# Designing a minibinder around a tryptophan of a DUF985 protein

A tryptophan on a helix, with a broad ring for packing and polar groups for hydrogen bonding, marked the binding site on a DUF985 domain-containing protein from Russulaceae. All structures here were computer models, and each effect on binding was predicted from them rather than measured.

Target sequence: MTATTTDELSFPRYVYKILSEEPPNPLSYNLPLTPLDKQDGFIHLSCGWRVPQTAALYFGSYTTIWLLRIDTSVAQAEDAHFKWGDPGCIHMYSHDETRWARMGDGVVVAVRKVEKGAEEEWGRLLNLVVEEGWLVGG

Starting minibinder, 65 residues: SLSREEEAAMSKIYGKLLDMLQAGASKEEMEAEFAKDEEMAETGNYSEDFVAQLYEVIAYFKAKQ

Computed backbone of the complex, before any changes:
Amino acid sequence: MTATTTDELSFPRYVYKILSEEPPNPLSYNLPLTPLDKQDGFIHLSCGWRVPQTAALYFGSYTTIWLLRIDTSVAQAEDAHFKWGDPGCIHMYSHDETRWARMGDGVVVAVRKVEKGAEEEWGRLLNLVVEEGWLVGG
Amino acid sequence: SLSREEEAAMSKIYGKLLDMLQAGASKEEMEAEFAKDEEMAETGNYSEDFVAQLYEVIAYFKAKQ
Repeated sequence: MTATTTDELSFPRYVYKILSEEPPNPLSYNLPLTPLDKQDGFIHLSCGWRVPQTAALYFGSYTTIWLLRIDTSVAQAEDAHFKWGDPGCIHMYSHDETRWARMGDGVVVAVRKVEKGAEEEWGRLLNLVVEEGWLVGG
Repeated sequence: SLSREEEAAMSKIYGKLLDMLQAGASKEEMEAEFAKDEEMAETGNYSEDFVAQLYEVIAYFKAKQ
């Protein structure tokens, strides 16, 4: 059975991982898990509109971060499923409880490095990235 | 899915509510802002997805105060 019902509030096509360390370029097949993901047992993601505030809350001490655009359709075709957390927060799991969902090349379809000055706030800066349309829901 | 304009609006609404909460806004100030956001959702030309997500955001902040 496909999830083709109209108006069903499913997950956005594109969701985002925020990294404080530069990912490999070219992207590896598997990117390393973050400490928080390991602690909680799932990969923490944000929908497009939530990225600015997630960055403001948790990445304020970094003047450079990397946004990874994840294609949920590709991830689901492999083995992933998703749950909503707090509004705009999305948690990615493998259907195999003994494994992690894969996050890496192919599932990640774009990378954007963003920088701020020491006195700037991520929330304001990244709202502009939402407004320009890079942080899409799809 | 949200349009580009709806994504931007949601981001600004969430950020404003969070800034207010962190600045120590009173329960009355927060509830007044929730009422403004609810009225916007009820009277605007927003998608069903946007309205549903906005109500989830408002419920979340109500629970935090």

That tryptophan, target W49, met E7, M10, S11 and Y14 from the binder's first helix, and Q53 and V57 from its third. Each candidate was made from the parent, the best design so far, and its mutations were kept only if it became the new parent.

## The helices around the tryptophan

The first candidate, M10F + K12S, greatly underperformed the parent in silico. On the first helix, M10 had packed against target W49 and K12 had formed a salt bridge with target E131. The variant could not be placed reliably. A rigid ring may have crowded the tryptophan, or the lost charge may have mattered.

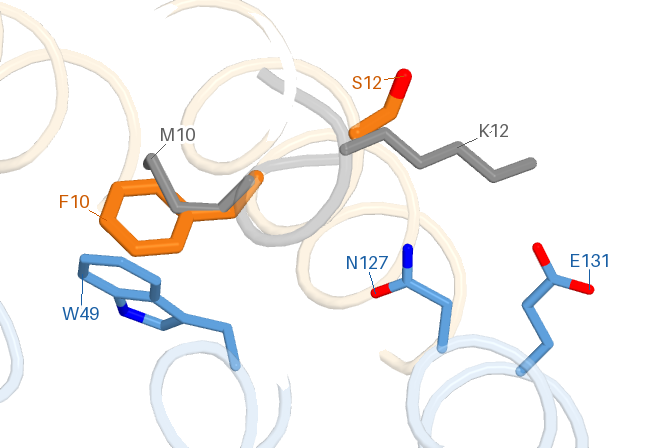
M10F + K12S overlaid on the parent's pose near target W49, N127 and E131, with old side chains gray, new ones orange and target residues blue. Only one of the repeated predictions is pictured each time, with dashes for its possible hydrogen bonds; the text follows the consensus of the predictions, so the two can differ.

Y60A, on the third helix, was predicted to be harmless, and the parent stayed. Tyrosine had rested against target D86 and P87, whereas alanine reached only P87. The tyrosine's contact with D86 apparently brought little net benefit.

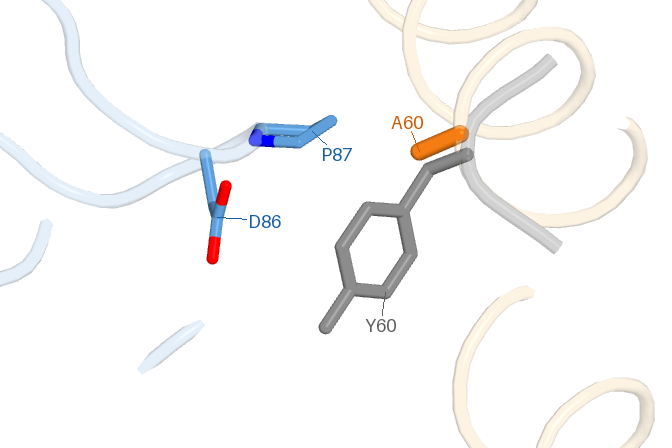
Y60A beside target D86 and P87.

With K12W + Y14R, the modelled interface deteriorated sharply. Binder Y14 had lain against target W49, R50 and Q53 and hydrogen-bonded to R50. No dependable pose emerged, but arginine would plausibly be repelled by R50, and tryptophan could not replace the salt bridge from K12 to target E131. Either mutation could have been responsible.

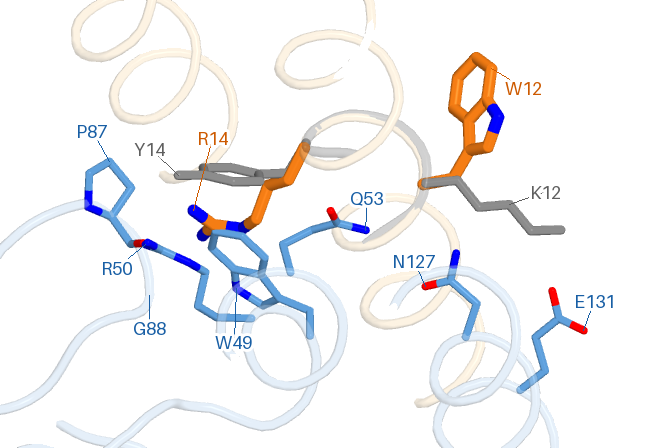
K12W + Y14R overlaid on the parent's pose near target W49, R50, Q53 and E131.

G15I + E48H underperformed in silico. G15, on the first helix, had only grazed target Q53, while E48, on the third, had no consistent contact. A branched side chain may not have fitted where glycine sat, though the uncertain pose and paired mutations left this unresolved.

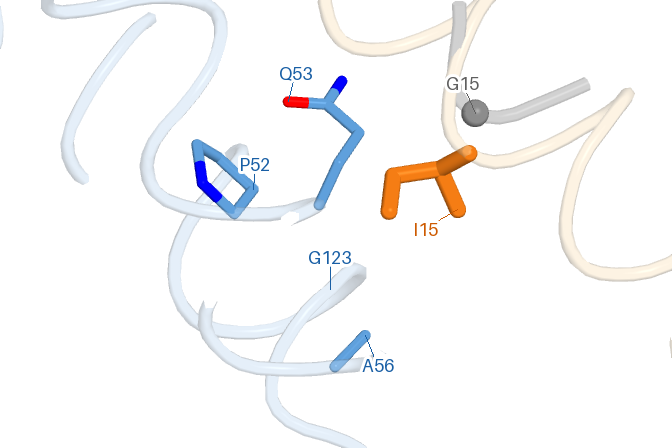
G15I near target P52, Q53 and A56.

E7K + V57L was predicted to be very harmful. Binder E7 had packed against target W49 and hydrogen-bonded to the backbone at W49 and G137, while V57 touched target W49 and P87. The variant had no trustworthy pose. Lysine's length and reversed charge may have disrupted those bonds, or leucine may have fitted less well than the compact valine.

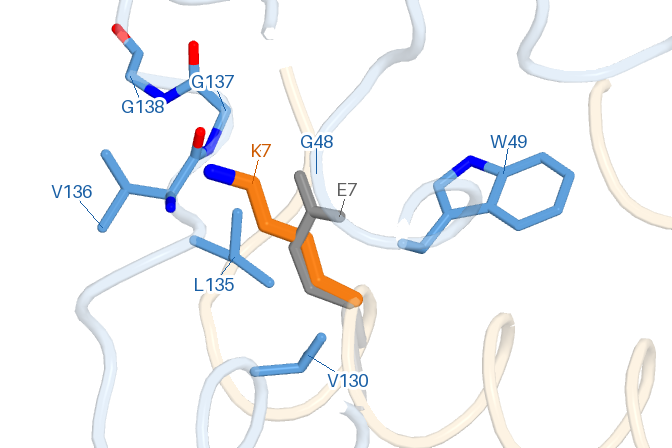
E7K overlaid on the parent's pose near target W49, L135 and G137.

## The rim and the target's C-terminal loop

Q22E left the modelled interface about as good as before and was not kept. Late in the first helix, glutamine had brushed target L57, and glutamate made no lasting contact. So marginal a touch was probably dispensable.

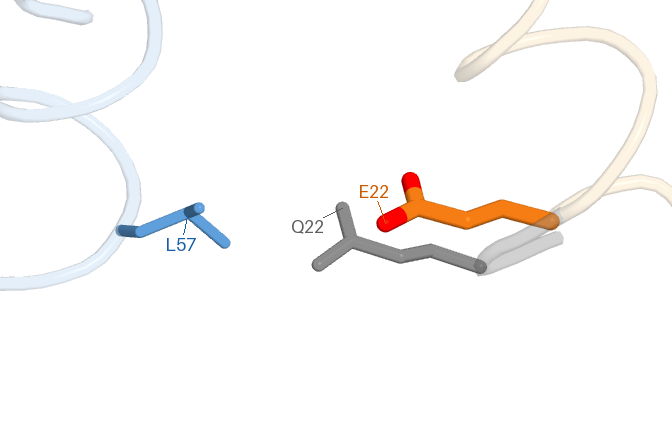
Q22E near target L57.

L2I, in the binder's N-terminal loop, matched the parent in silico without replacing it. Both isomers only skimmed target W49, so moving the branch point apparently had little to disturb.

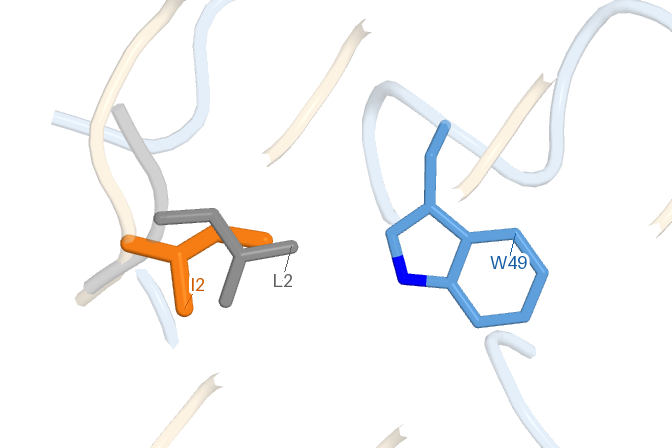
L2I beside target W49.

E7N greatly outperformed the parent in silico and became the new parent. Asparagine kept the packing and backbone hydrogen bond with target W49, bonded to the backbone of L135 in place of G137, and packed against G137. Binder L2 also gained a backbone-to-backbone hydrogen bond with target G137. A short, neutral amide can both donate and accept hydrogen bonds, which probably suited this stretch of backbone and let the two chain ends settle together.

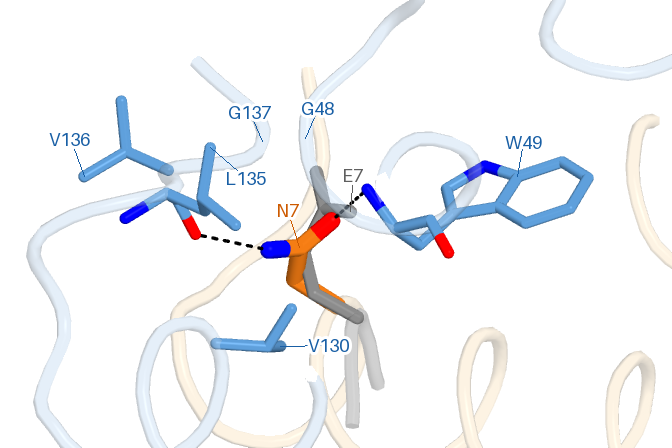
E7N among target W49, L135, V136 and G137.

## The flanks of the site

V57I + Y60R made the modelled interface deteriorate severely. Isoleucine still touched target W49 and P87, and arginine kept the contacts with target D86 and P87 while adding a salt bridge to D86. These contacts did not explain the loss, a reminder that a new salt bridge guarantees no gain.

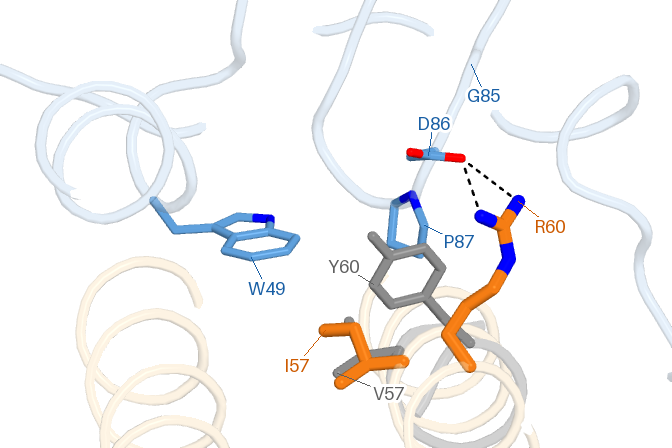
V57I + Y60R beside target W49, D86 and P87.

L18K was predicted to be harmful. From the first helix, leucine had packed against target Q53 and L57. The variant adopted a different pose, with lysine touching target G138 and hydrogen-bonding to its backbone. A charge was probably unwelcome against the nonpolar L57.

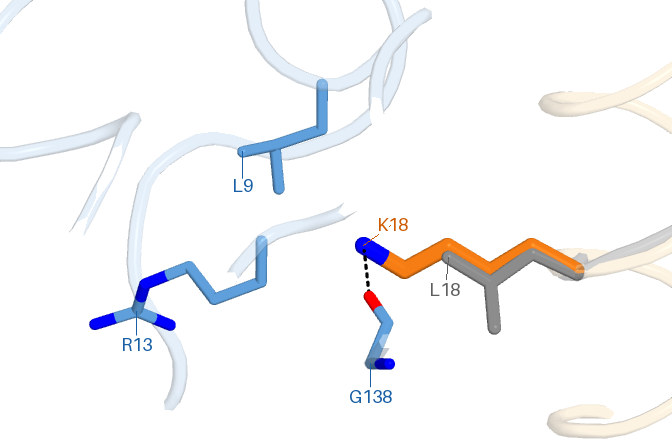
L18K near target L9, R13 and G138, with the parent superimposed on the new pose.

The modelled interface improved with L21H + Y60F, and both mutations were carried forward. Position 21, on the first helix, had no persistent target contact before or after, and phenylalanine covered target D86 and P87 as tyrosine had. Removing the hydroxyl may have eased burial of the ring, or histidine may have acted within the binder. Neither could be credited alone.

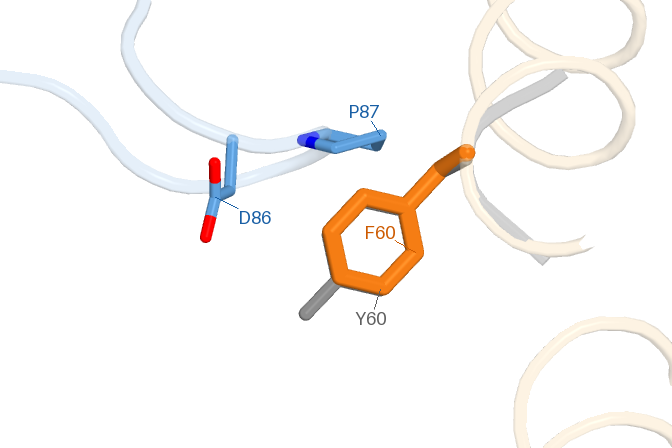
Y60F against target D86 and P87.

## The binder's N-terminus and first helix

L2Y + R4K underperformed the new parent by a wide margin in silico. Tyrosine lay against target W49 and G138, giving up L2's backbone bond to G137. Lysine touched target E131 and G133 but lacked R4's hydrogen bonds to the backbone of E131 and E132. Binder N7 gained a bond to the target G137 backbone, while binder Q53 traded its hydrogen bond with W49 for packing, suggesting a disturbance that spread beyond the mutated sites.

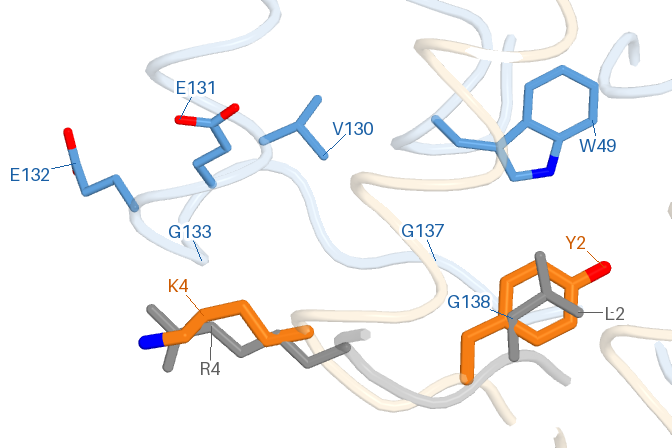
L2Y + R4K near target W49, E131, E132, G133, G137 and G138.

For S1N + L2F, the predicted effect was harmful. Asparagine packed against target G138, which serine had scarcely reached, and binder A8 gained contact with target E131. However, phenylalanine left target G137 for W49, losing the backbone bond, and binder Q53 again exchanged its hydrogen bond for packing. An aromatic ring at position 2 may have drawn the loop out of place.

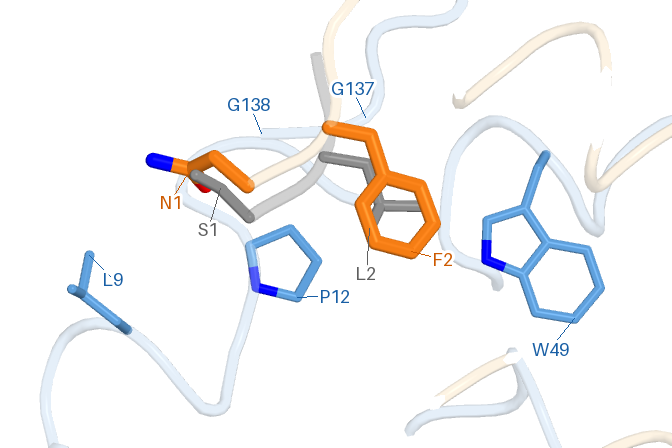
S1N + L2F near target W49, G137 and G138.

N7W caused a steep deterioration of the modelled interface. Asparagine had linked the target backbone at W49 and L135, and with tryptophan no reliable pose was found. The indole was probably too large for this space and could not reproduce the amide's bonds.

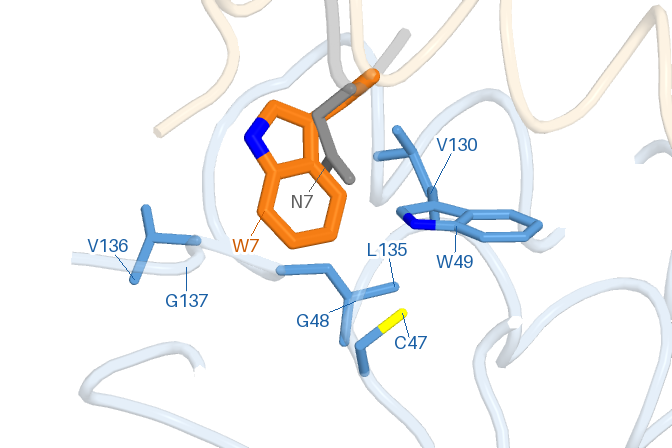
N7W among target G48, W49, L135 and G137.

L2Y + R4N was predicted to be strongly harmful. Tyrosine again met target W49 instead of G137, and the short asparagine made no regular contact where arginine had bonded to target E131 and E132. Binder Q53 once more packed against W49 without its hydrogen bond. Both attachments at this end of the binder seemed to have loosened.

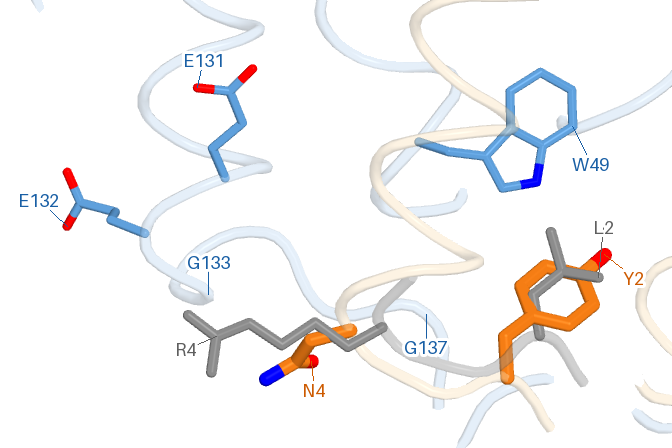
L2Y + R4N near target W49, E131, E132 and G137.

K12R performed on a par with the parent in silico and was not adopted. In this parent, lysine only grazed target E131, its original salt-bridge partner, and arginine did the same, so little seemed to be at stake.

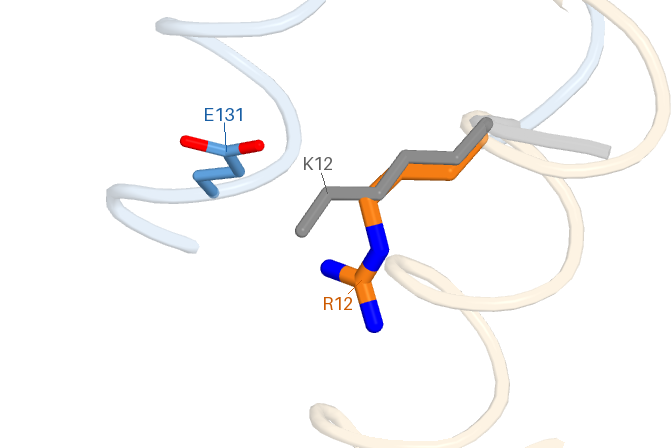
K12R beside target E131.

R4K alone was predicted to be harmless, leaving the parent in place. Lysine rested against target G133 and gave up the bonds to the E131 and E132 backbone, which thus appeared dispensable. This pointed to L2Y as the likelier source of harm in L2Y + R4K.

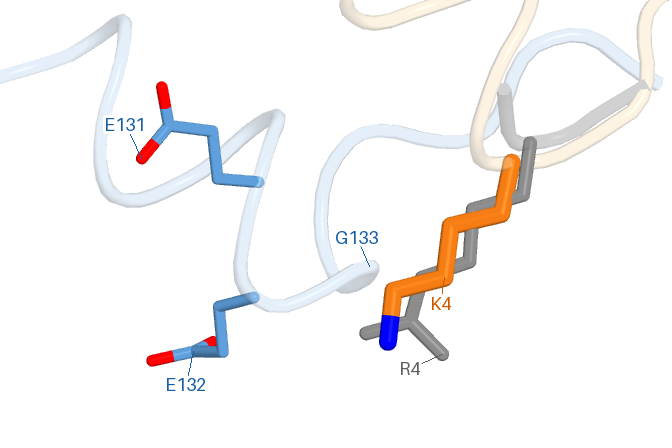
R4K beside target E131, E132 and G133.

With L18M, the modelled interface neither improved nor deteriorated appreciably, and leucine stayed. Methionine touched target Q53 and L57 more lightly than leucine had. Taken with L18K, this suggested that nonpolar character mattered more here than close packing.

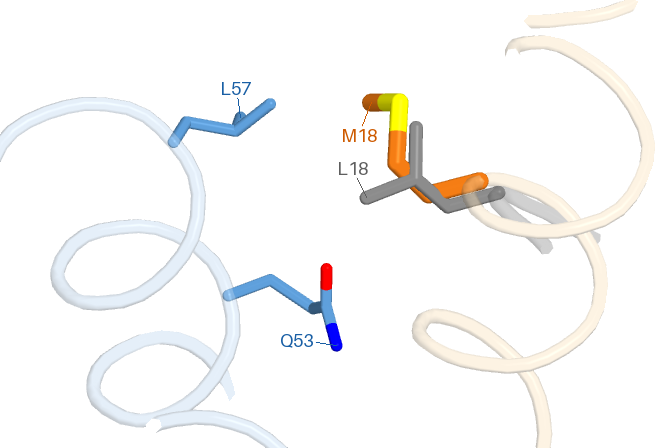
L18M beside target Q53 and L57.

S1Y + L2I underperformed heavily in silico. Tyrosine packed against target G138, where serine had made only a glancing contact, and isoleucine still touched G137 but lost the backbone bond. L2I had been harmless before that bond existed, so either its branching now hindered the pairing or the bulky tyrosine displaced the loop.

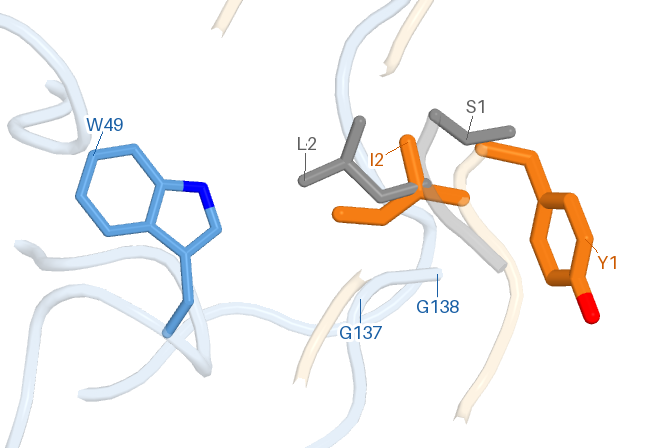
S1Y + L2I near target W49, G137 and G138.

## The interface as a whole

The best design carried E7N + L21H + Y60F. It far outperformed the starting binder in silico, and its interface was predicted with confidence.

Final sequence: SLSREENAAMSKIYGKLLDMHQAGASKEEMEAEFAKDEEMAETGNYSEDFVAQLYEVIAFFKAKQ

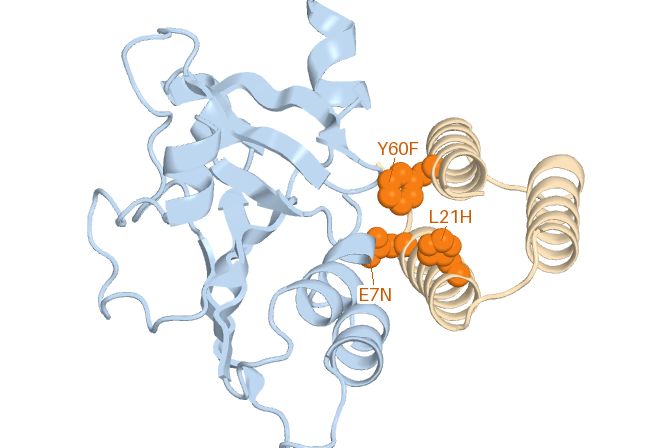
The final complex, with the target pale blue, the binder pale orange and side chains that differ from the start as orange spheres.

The predictions favored a binder that surrounded target W49 and engaged the backbone of the target's C-terminal loop. Binder M10, S11, Y14 and V57 packed around the tryptophan, with hydrogen bonds from binder Q53 to W49, S11 to target N127 and Y14 to target R50. None of these was mutated alone. The clearest preference was for a small amide at position 7, which came with backbone pairing between binder L2 and target G137.

On the flanks, the models favored a nonpolar residue at position 18 against target L57. Position 60 ended as phenylalanine against target D86 and P87, although alanine had been tolerated, and positions 4 and 12 accepted either lysine or arginine.

The predictions argued against a bulky ring at position 7 and lysine at 18. Less certainly, because the evidence came from paired mutations, they also disfavored aromatic residues in the N-terminal loop, arginine at 60, and replacing M10, Y14 or V57 around the tryptophan.